# Substitutions in a minibinder against an SRPBCC domain-containing protein

A helical tyrosine marked the binding site on the target, an SRPBCC domain-containing protein from a Chloroflexota bacterium. The site also took in a proline-bearing loop. All structures and binding effects described here were computed, and none was measured.

Target: MTTRTDGTPIRHVVRVEAPIDIVRTYFTDPKRIVEWWPTRATVDLRVGGELKFEFDQPDGRTDSARGTFVELARDRIVLTWGFDRDAALPPGSSRVEITLEADGRATVVRLEHRGLPETHRRSHDDGWAYFLSRLTSVARSNA

Starting 80-residue minibinder: MLEDYLDAAEFTPEEREAARRIYERLGPSGRKYLAKRRARGMSPREALLLFFYGLLFSGQLDDEDAEIVRRALRRAFARQ

Each mutant was compared with the working design, the best so far, and only improvements were carried forward. Substitutions refer to the binder, and the residues they contacted belong to the target.

## The helix around target Tyr130

Mutant 1 combined p.Leu50Tyr, p.Arg70Gln and p.Phe77Leu. Leu50 had touched Tyr130 and Phe131, Arg70 had paired with Asp126, and Phe77 had covered Ala129 and Tyr130. With these in place, predicted binding stayed level. Tyr50 reached Arg134, Gln70 hydrogen-bonded to Asp126 and Leu77 kept its neighbours, suggesting comparable replacements.

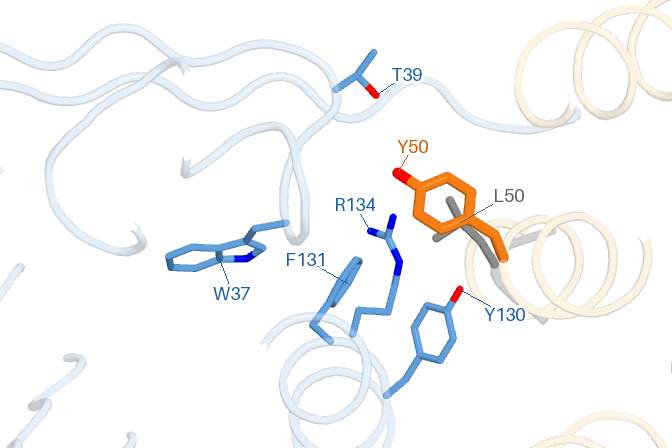
The p.Leu50Tyr substitution near Tyr130, Phe131 and Arg134, with the old side chain gray, the new one orange and target residues blue. These views use one predicted model apiece and draw its polar contacts as dashes; the text counts only contacts that most of the models share.

When p.Met42Thr and p.Leu56Glu replaced residues grazing Arg134 and Asp126, respectively, modelled binding was essentially unchanged. Neither new residue engaged the target much, although binder Glu67 and Arg70 lost their salt bridges.

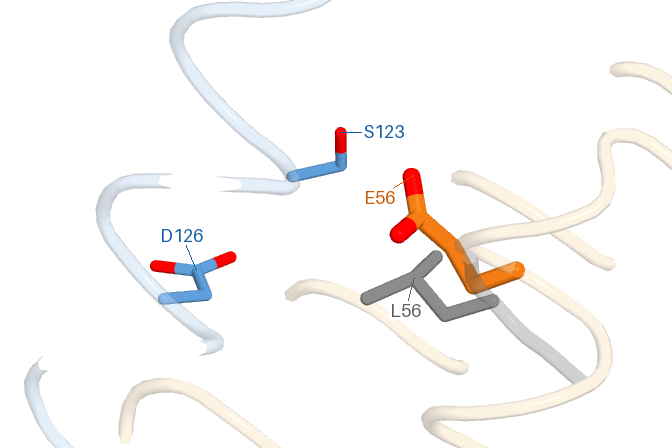
The p.Leu56Glu substitution near Ser123 and Asp126.

## The target's Pro58 loop and the neighbouring helix

In mutant 3, p.Tyr33Phe altered a ring lying against Gln57 and Pro58, and p.Leu50His altered the contact with Tyr130 and Phe131. Predicted binding got better, and this became the working design. Phe33 kept the loop contacts without a hydroxyl, while His50 hydrogen-bonded to Tyr130. Either could have contributed.

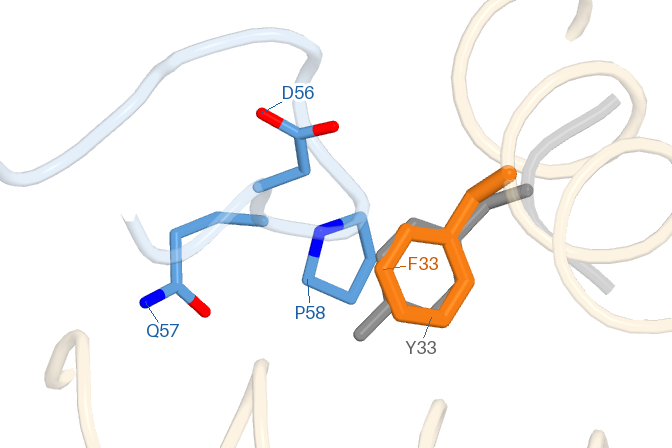
The p.Tyr33Phe substitution beside Asp56, Gln57 and Pro58.

Mutant 4 carried p.Ser29Lys, p.His50Tyr and p.Phe77Trp. Ser29 had bonded to the Pro58 backbone, and His50 and Phe77 had both touched Tyr130. This variant was expected to bind far less tightly. Lys29 bonded to the Asp59 backbone instead, Tyr50 lacked the histidine's hydrogen bond, and Trp77 left Tyr130, possibly loosening the fit around that ring.

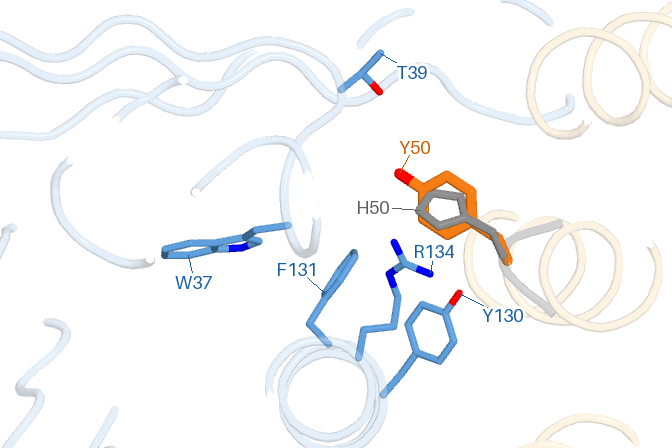
The p.His50Tyr substitution near Tyr130, Phe131 and Arg134.

Mutant 5 joined p.Pro13Glu, outside the interface, to p.Ser29Arg and p.Leu55Ala, whose original residues contacted Pro58. Computed affinity rose, and all three were carried forward. Arg29 lay against Asp59, while Ala55 only brushed Pro58. Charge complementarity may have helped, but no salt bridge appeared and the contacts did not explain the gain.

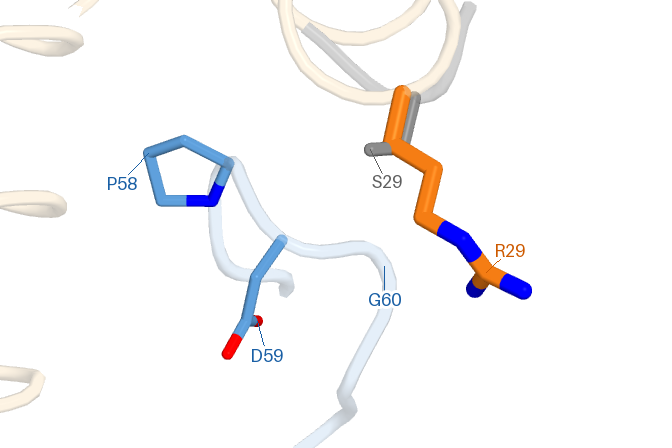
The p.Ser29Arg substitution beside Pro58, Asp59 and Gly60.

## Target Asp126 and the centre of the site

Mutant 6 comprised p.Arg38Lys, which changed a residue without steady contacts, p.His50Val at Tyr130, and p.Arg70Ala at Arg122 and Asp126. With these in place, predicted binding fell sharply. Val50 still touched Tyr130, bonding through its backbone, but Ala70 no longer reached the target. Both shorter side chains may have cost useful interactions.

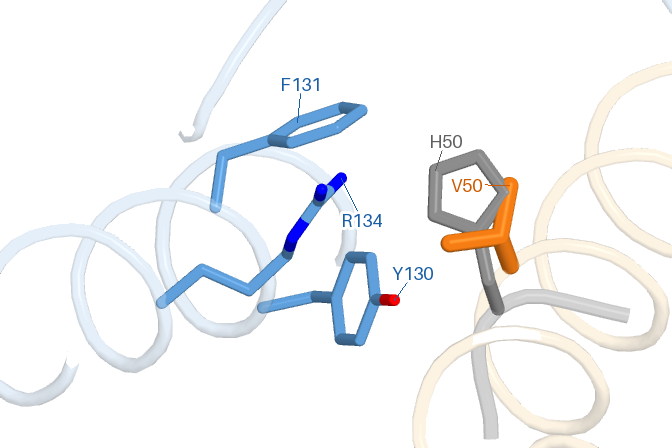
The p.His50Val substitution near Tyr130, Phe131 and Arg134.

In mutant 7, p.Tyr53Leu removed a ring resting on Gly127, Tyr130 and Phe131. It came with p.Gly54Val, at the edge of Pro58, and p.Gln80Glu, at the edge of Ser133. Modelled binding was greatly weakened, and the binder could not be placed reliably. Losing a central ring and crowding the adjacent glycine position were both plausible causes.

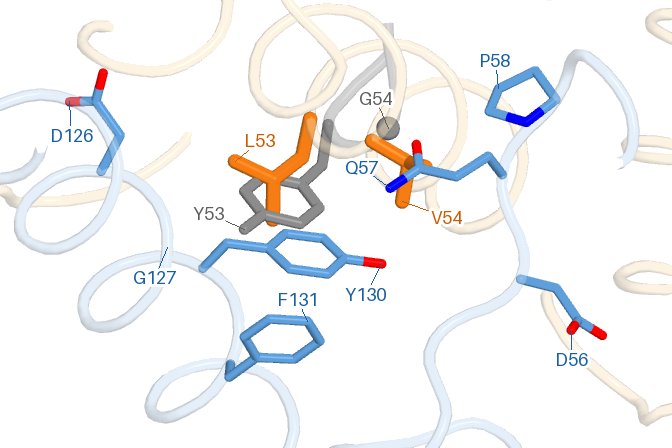
The p.Tyr53Leu and p.Gly54Val substitutions near Pro58, Gly127, Tyr130 and Phe131.

Mutant 8 made p.Arg29Ala at Asp59, with p.Leu56Phe and p.Arg70Leu at Asp126. Predicted binding got much worse. Ala29 still touched Asp59 and Phe56 spread onto Arg122 and Ser123, but Leu70 scarcely met the target and binder Tyr53 left Gly127 and Phe131. Removing positive charge beside the aspartates may have contributed.

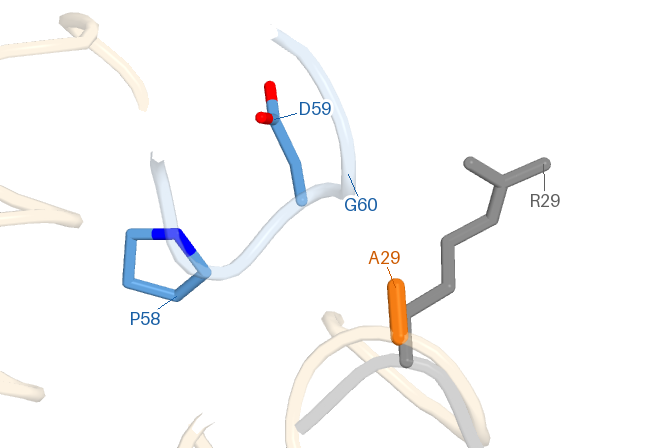
The p.Arg29Ala substitution beside Pro58, Asp59 and Gly60.

Mutant 9 changed the Asp59 contact with p.Arg29Ile, the Gln57 and Pro58 contact with p.Phe33Tyr, and the Asp126 partner with p.Arg70Glu. It was expected to bind far less tightly. Ile29 stayed against Asp59 and Tyr33 bonded to the Asp56 backbone. Glu70 paired with Arg122 but sat near Asp126, where repulsion may have offset that gain.

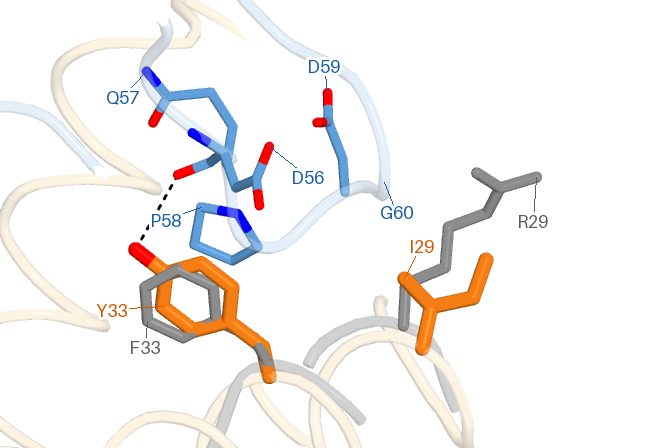
The p.Phe33Tyr and p.Arg29Ile substitutions along the target segment from Asp56 to Gly60.

## Close approaches to the target loop

Mutant 10 combined p.Gly30Met, p.Arg40Leu and p.His50Val. Gly30 had skimmed Pro58, Arg40 had bonded to the Thr39 backbone, and His50 to Tyr130. Computed affinity fell steeply, and no dependable binding arrangement emerged. Methionine may have been too large beside the loop, although the other substitutions also removed hydrogen-bonding groups.

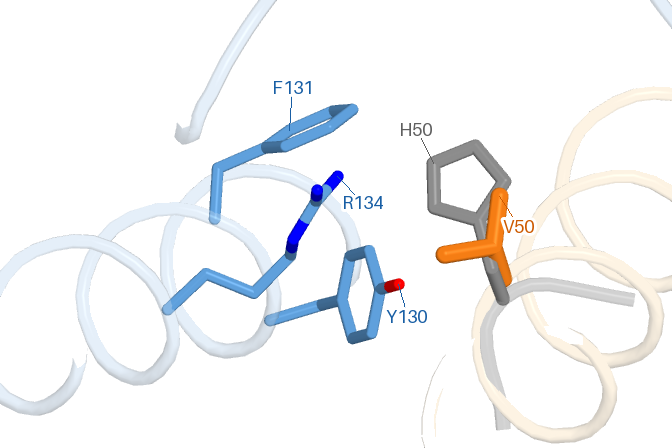
The p.His50Val substitution with Tyr130, Phe131 and Arg134.

Mutant 11 replaced light contacts with Arg134, Pro58 and Ser133 through p.Met42Glu, p.Gly54Met and p.Gln80Asn, respectively. With these in place, predicted binding fell. Glu42 formed a salt bridge with Arg134, Met54 met Phe55 and Pro58, and Asn80 lost contact. The added contacts did not explain the decline, though position 54 may have had little room.

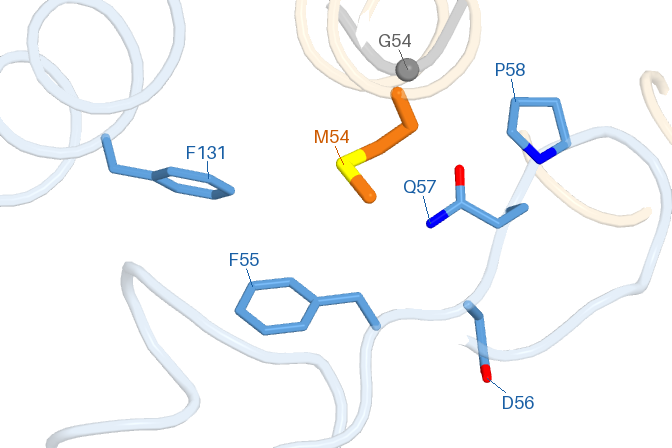
The p.Gly54Met substitution near Phe55, Pro58 and Phe131.

Mutant 12 introduced p.Leu26Lys and p.Ala55Tyr at positions bordering Pro58, and p.Leu56Phe at Asp126. Modelled binding was much weakened, and the binder shifted. Lys26 kept its loop contacts, Tyr55 made a backbone bond to Gln57, and Phe56 settled against Gly127 and Phe131. Binder Tyr53 again lost those partners, suggesting that the added bulk displaced it.

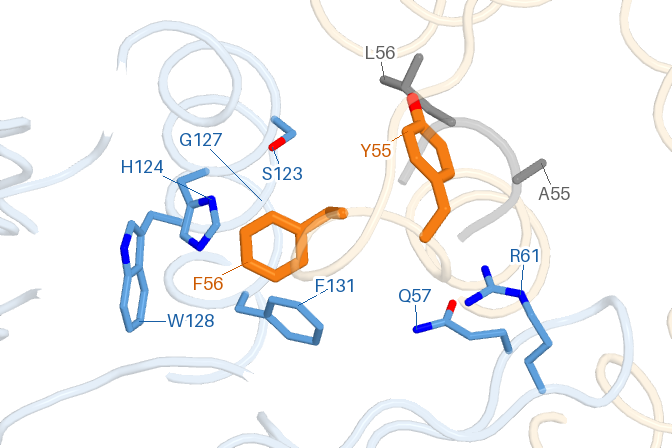
The p.Leu56Phe and p.Ala55Tyr substitutions near Gln57, Ser123, Gly127 and Phe131, with the old binder superimposed on the new pose.

In mutant 13, p.Leu26Val and p.Phe33Asn shortened side chains that flanked Pro58. Predicted binding got much worse. Val26 touched only Asp59, while Asn33 kept Pro58 and bonded to the Gln57 backbone. That bond probably could not replace the nonpolar cover around the proline.

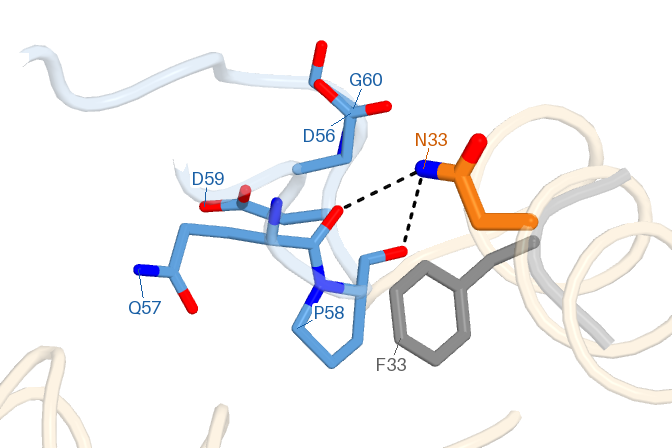
The p.Phe33Asn substitution beside Gln57, Pro58 and Asp59.

## The flanks of the site

Mutant 14 carried p.Arg37Leu at the margin of Thr39, with p.His50Thr and p.Phe77Leu at Tyr130. It was expected to bind less tightly. Leu37 made no lasting contact, Leu77 stayed against Tyr130, and Thr50 hydrogen-bonded to that ring's residue without packing against it. As with valine, a short, branched side chain may have filled position 50 poorly.

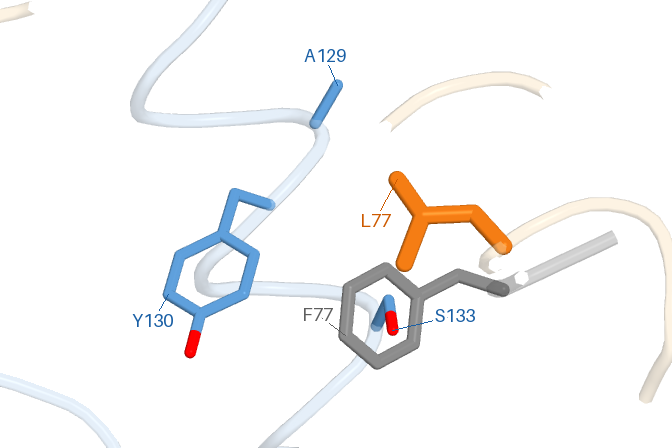
The p.Phe77Leu substitution beside Ala129, Tyr130 and Ser133.

Mutant 15 made p.Arg37Ile and p.Leu49Met, at faint contacts with Thr39 and Tyr130, and p.Phe57Asp at Ser123. Computed affinity stayed about where it was. Ile37 lost contact, Met49 remained marginal, and Asp57 approached the like-charged Asp63. The original side chains had apparently contributed little.

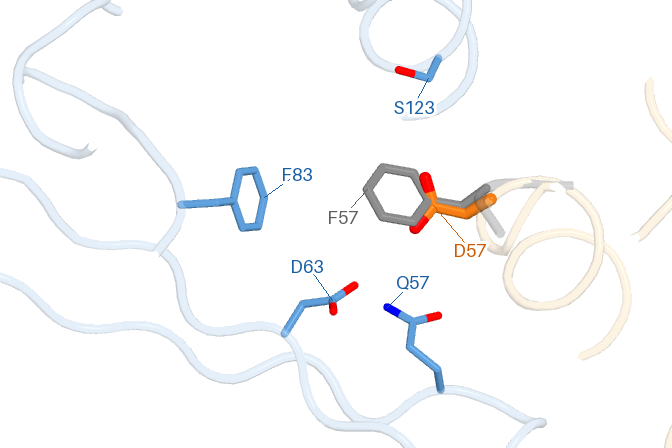
The p.Phe57Asp substitution near Asp63, Phe83 and Ser123.

Mutant 16 combined p.Phe33Val, at Gln57 and Pro58, with p.Arg74Lys and p.Gln80Leu, where the old residues had brushed Asp126 and Ser133. With these in place, predicted binding fell markedly. Val33 retained only Pro58, and neither Lys74 nor Leu80 held a contact. Together with mutant 13, this suggested that the loop preferred a broad aromatic face.

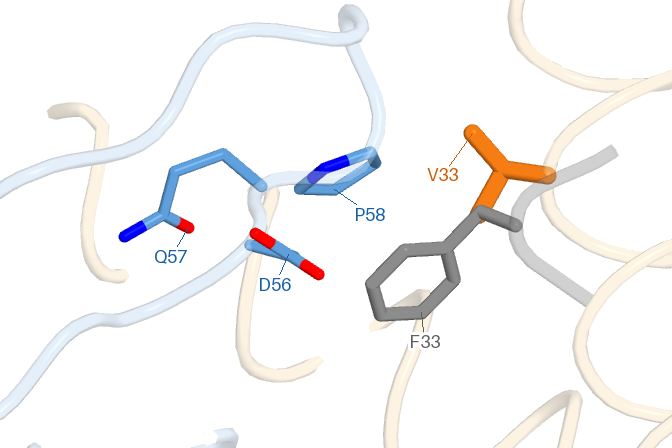
The p.Phe33Val substitution beside Asp56, Gln57 and Pro58.

Mutant 17 introduced p.Glu46Met, p.His50Leu and p.Phe57Tyr. Glu46 had grazed Arg134, His50 had bonded to Tyr130, and Phe57 had rested on Ser123. Modelled binding improved, and the substitutions were retained. Met46 lay against Tyr130 and Arg134, the restored Leu50 regained Phe131, and Tyr57 spanned Arg122 and Ser123 while hydrogen-bonding to Asp126. Broader coverage of the helix probably helped, although no single substitution could be credited.

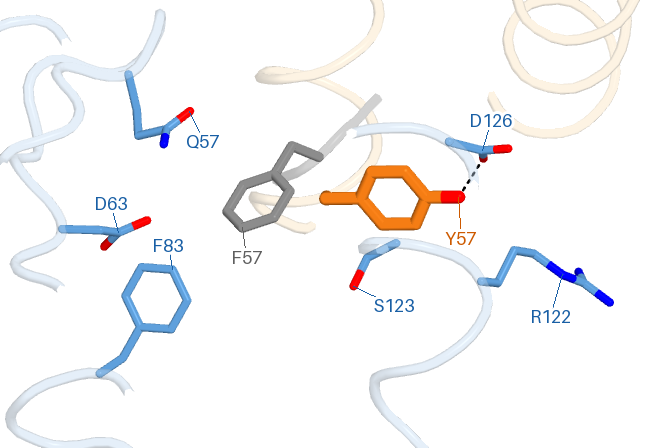
The p.Phe57Tyr substitution near Arg122, Ser123 and Asp126.

## What the target favored

Mutant 17 was the best design overall, with a confidently modelled interface and far better predicted binding than the start. Its net changes were p.Pro13Glu, p.Ser29Arg, p.Tyr33Phe, p.Glu46Met, p.Leu55Ala and p.Phe57Tyr.

Final design: MLEDYLDAAEFTEEEREAARRIYERLGPRGRKFLAKRRARGMSPRMALLLFFYGALYSGQLDDEDAEIVRRALRRAFARQ

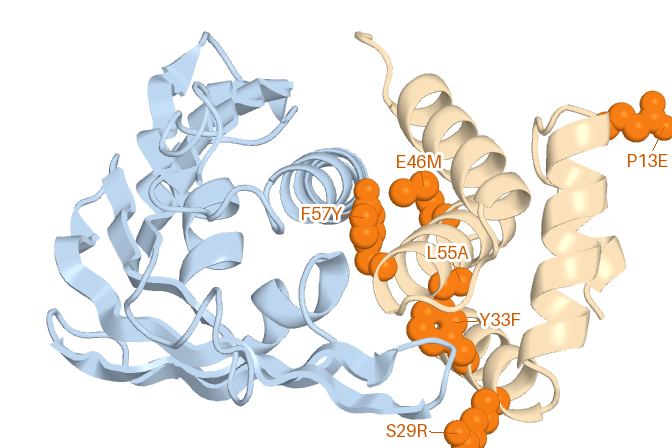
The final complex, with the target pale blue, the binder pale orange and side chains differing from the start shown as orange spheres.

Because substitutions came in groups, individual preferences remained inferences. At the target's Pro58 loop, the predictions favored nonpolar cover from binder Leu26, Phe33 and Phe51, with Arg29 beside Asp59 and small residues at positions 30, 54 and 55. Around target Tyr130, they favored binder Met46, Leu50 and Phe77, with Tyr53 over Gly127. Histidine also served at position 50. Target Asp126 was best met by hydrogen-bond donors or positive charge, supplied by binder Tyr57 and Arg74, with Arg70 nearby.

The predictions argued against replacing binder Gly30, Tyr53 or Gly54, and against small side chains at 33, valine or threonine at 50, phenylalanine at 56, and nonpolar or acidic residues at 70.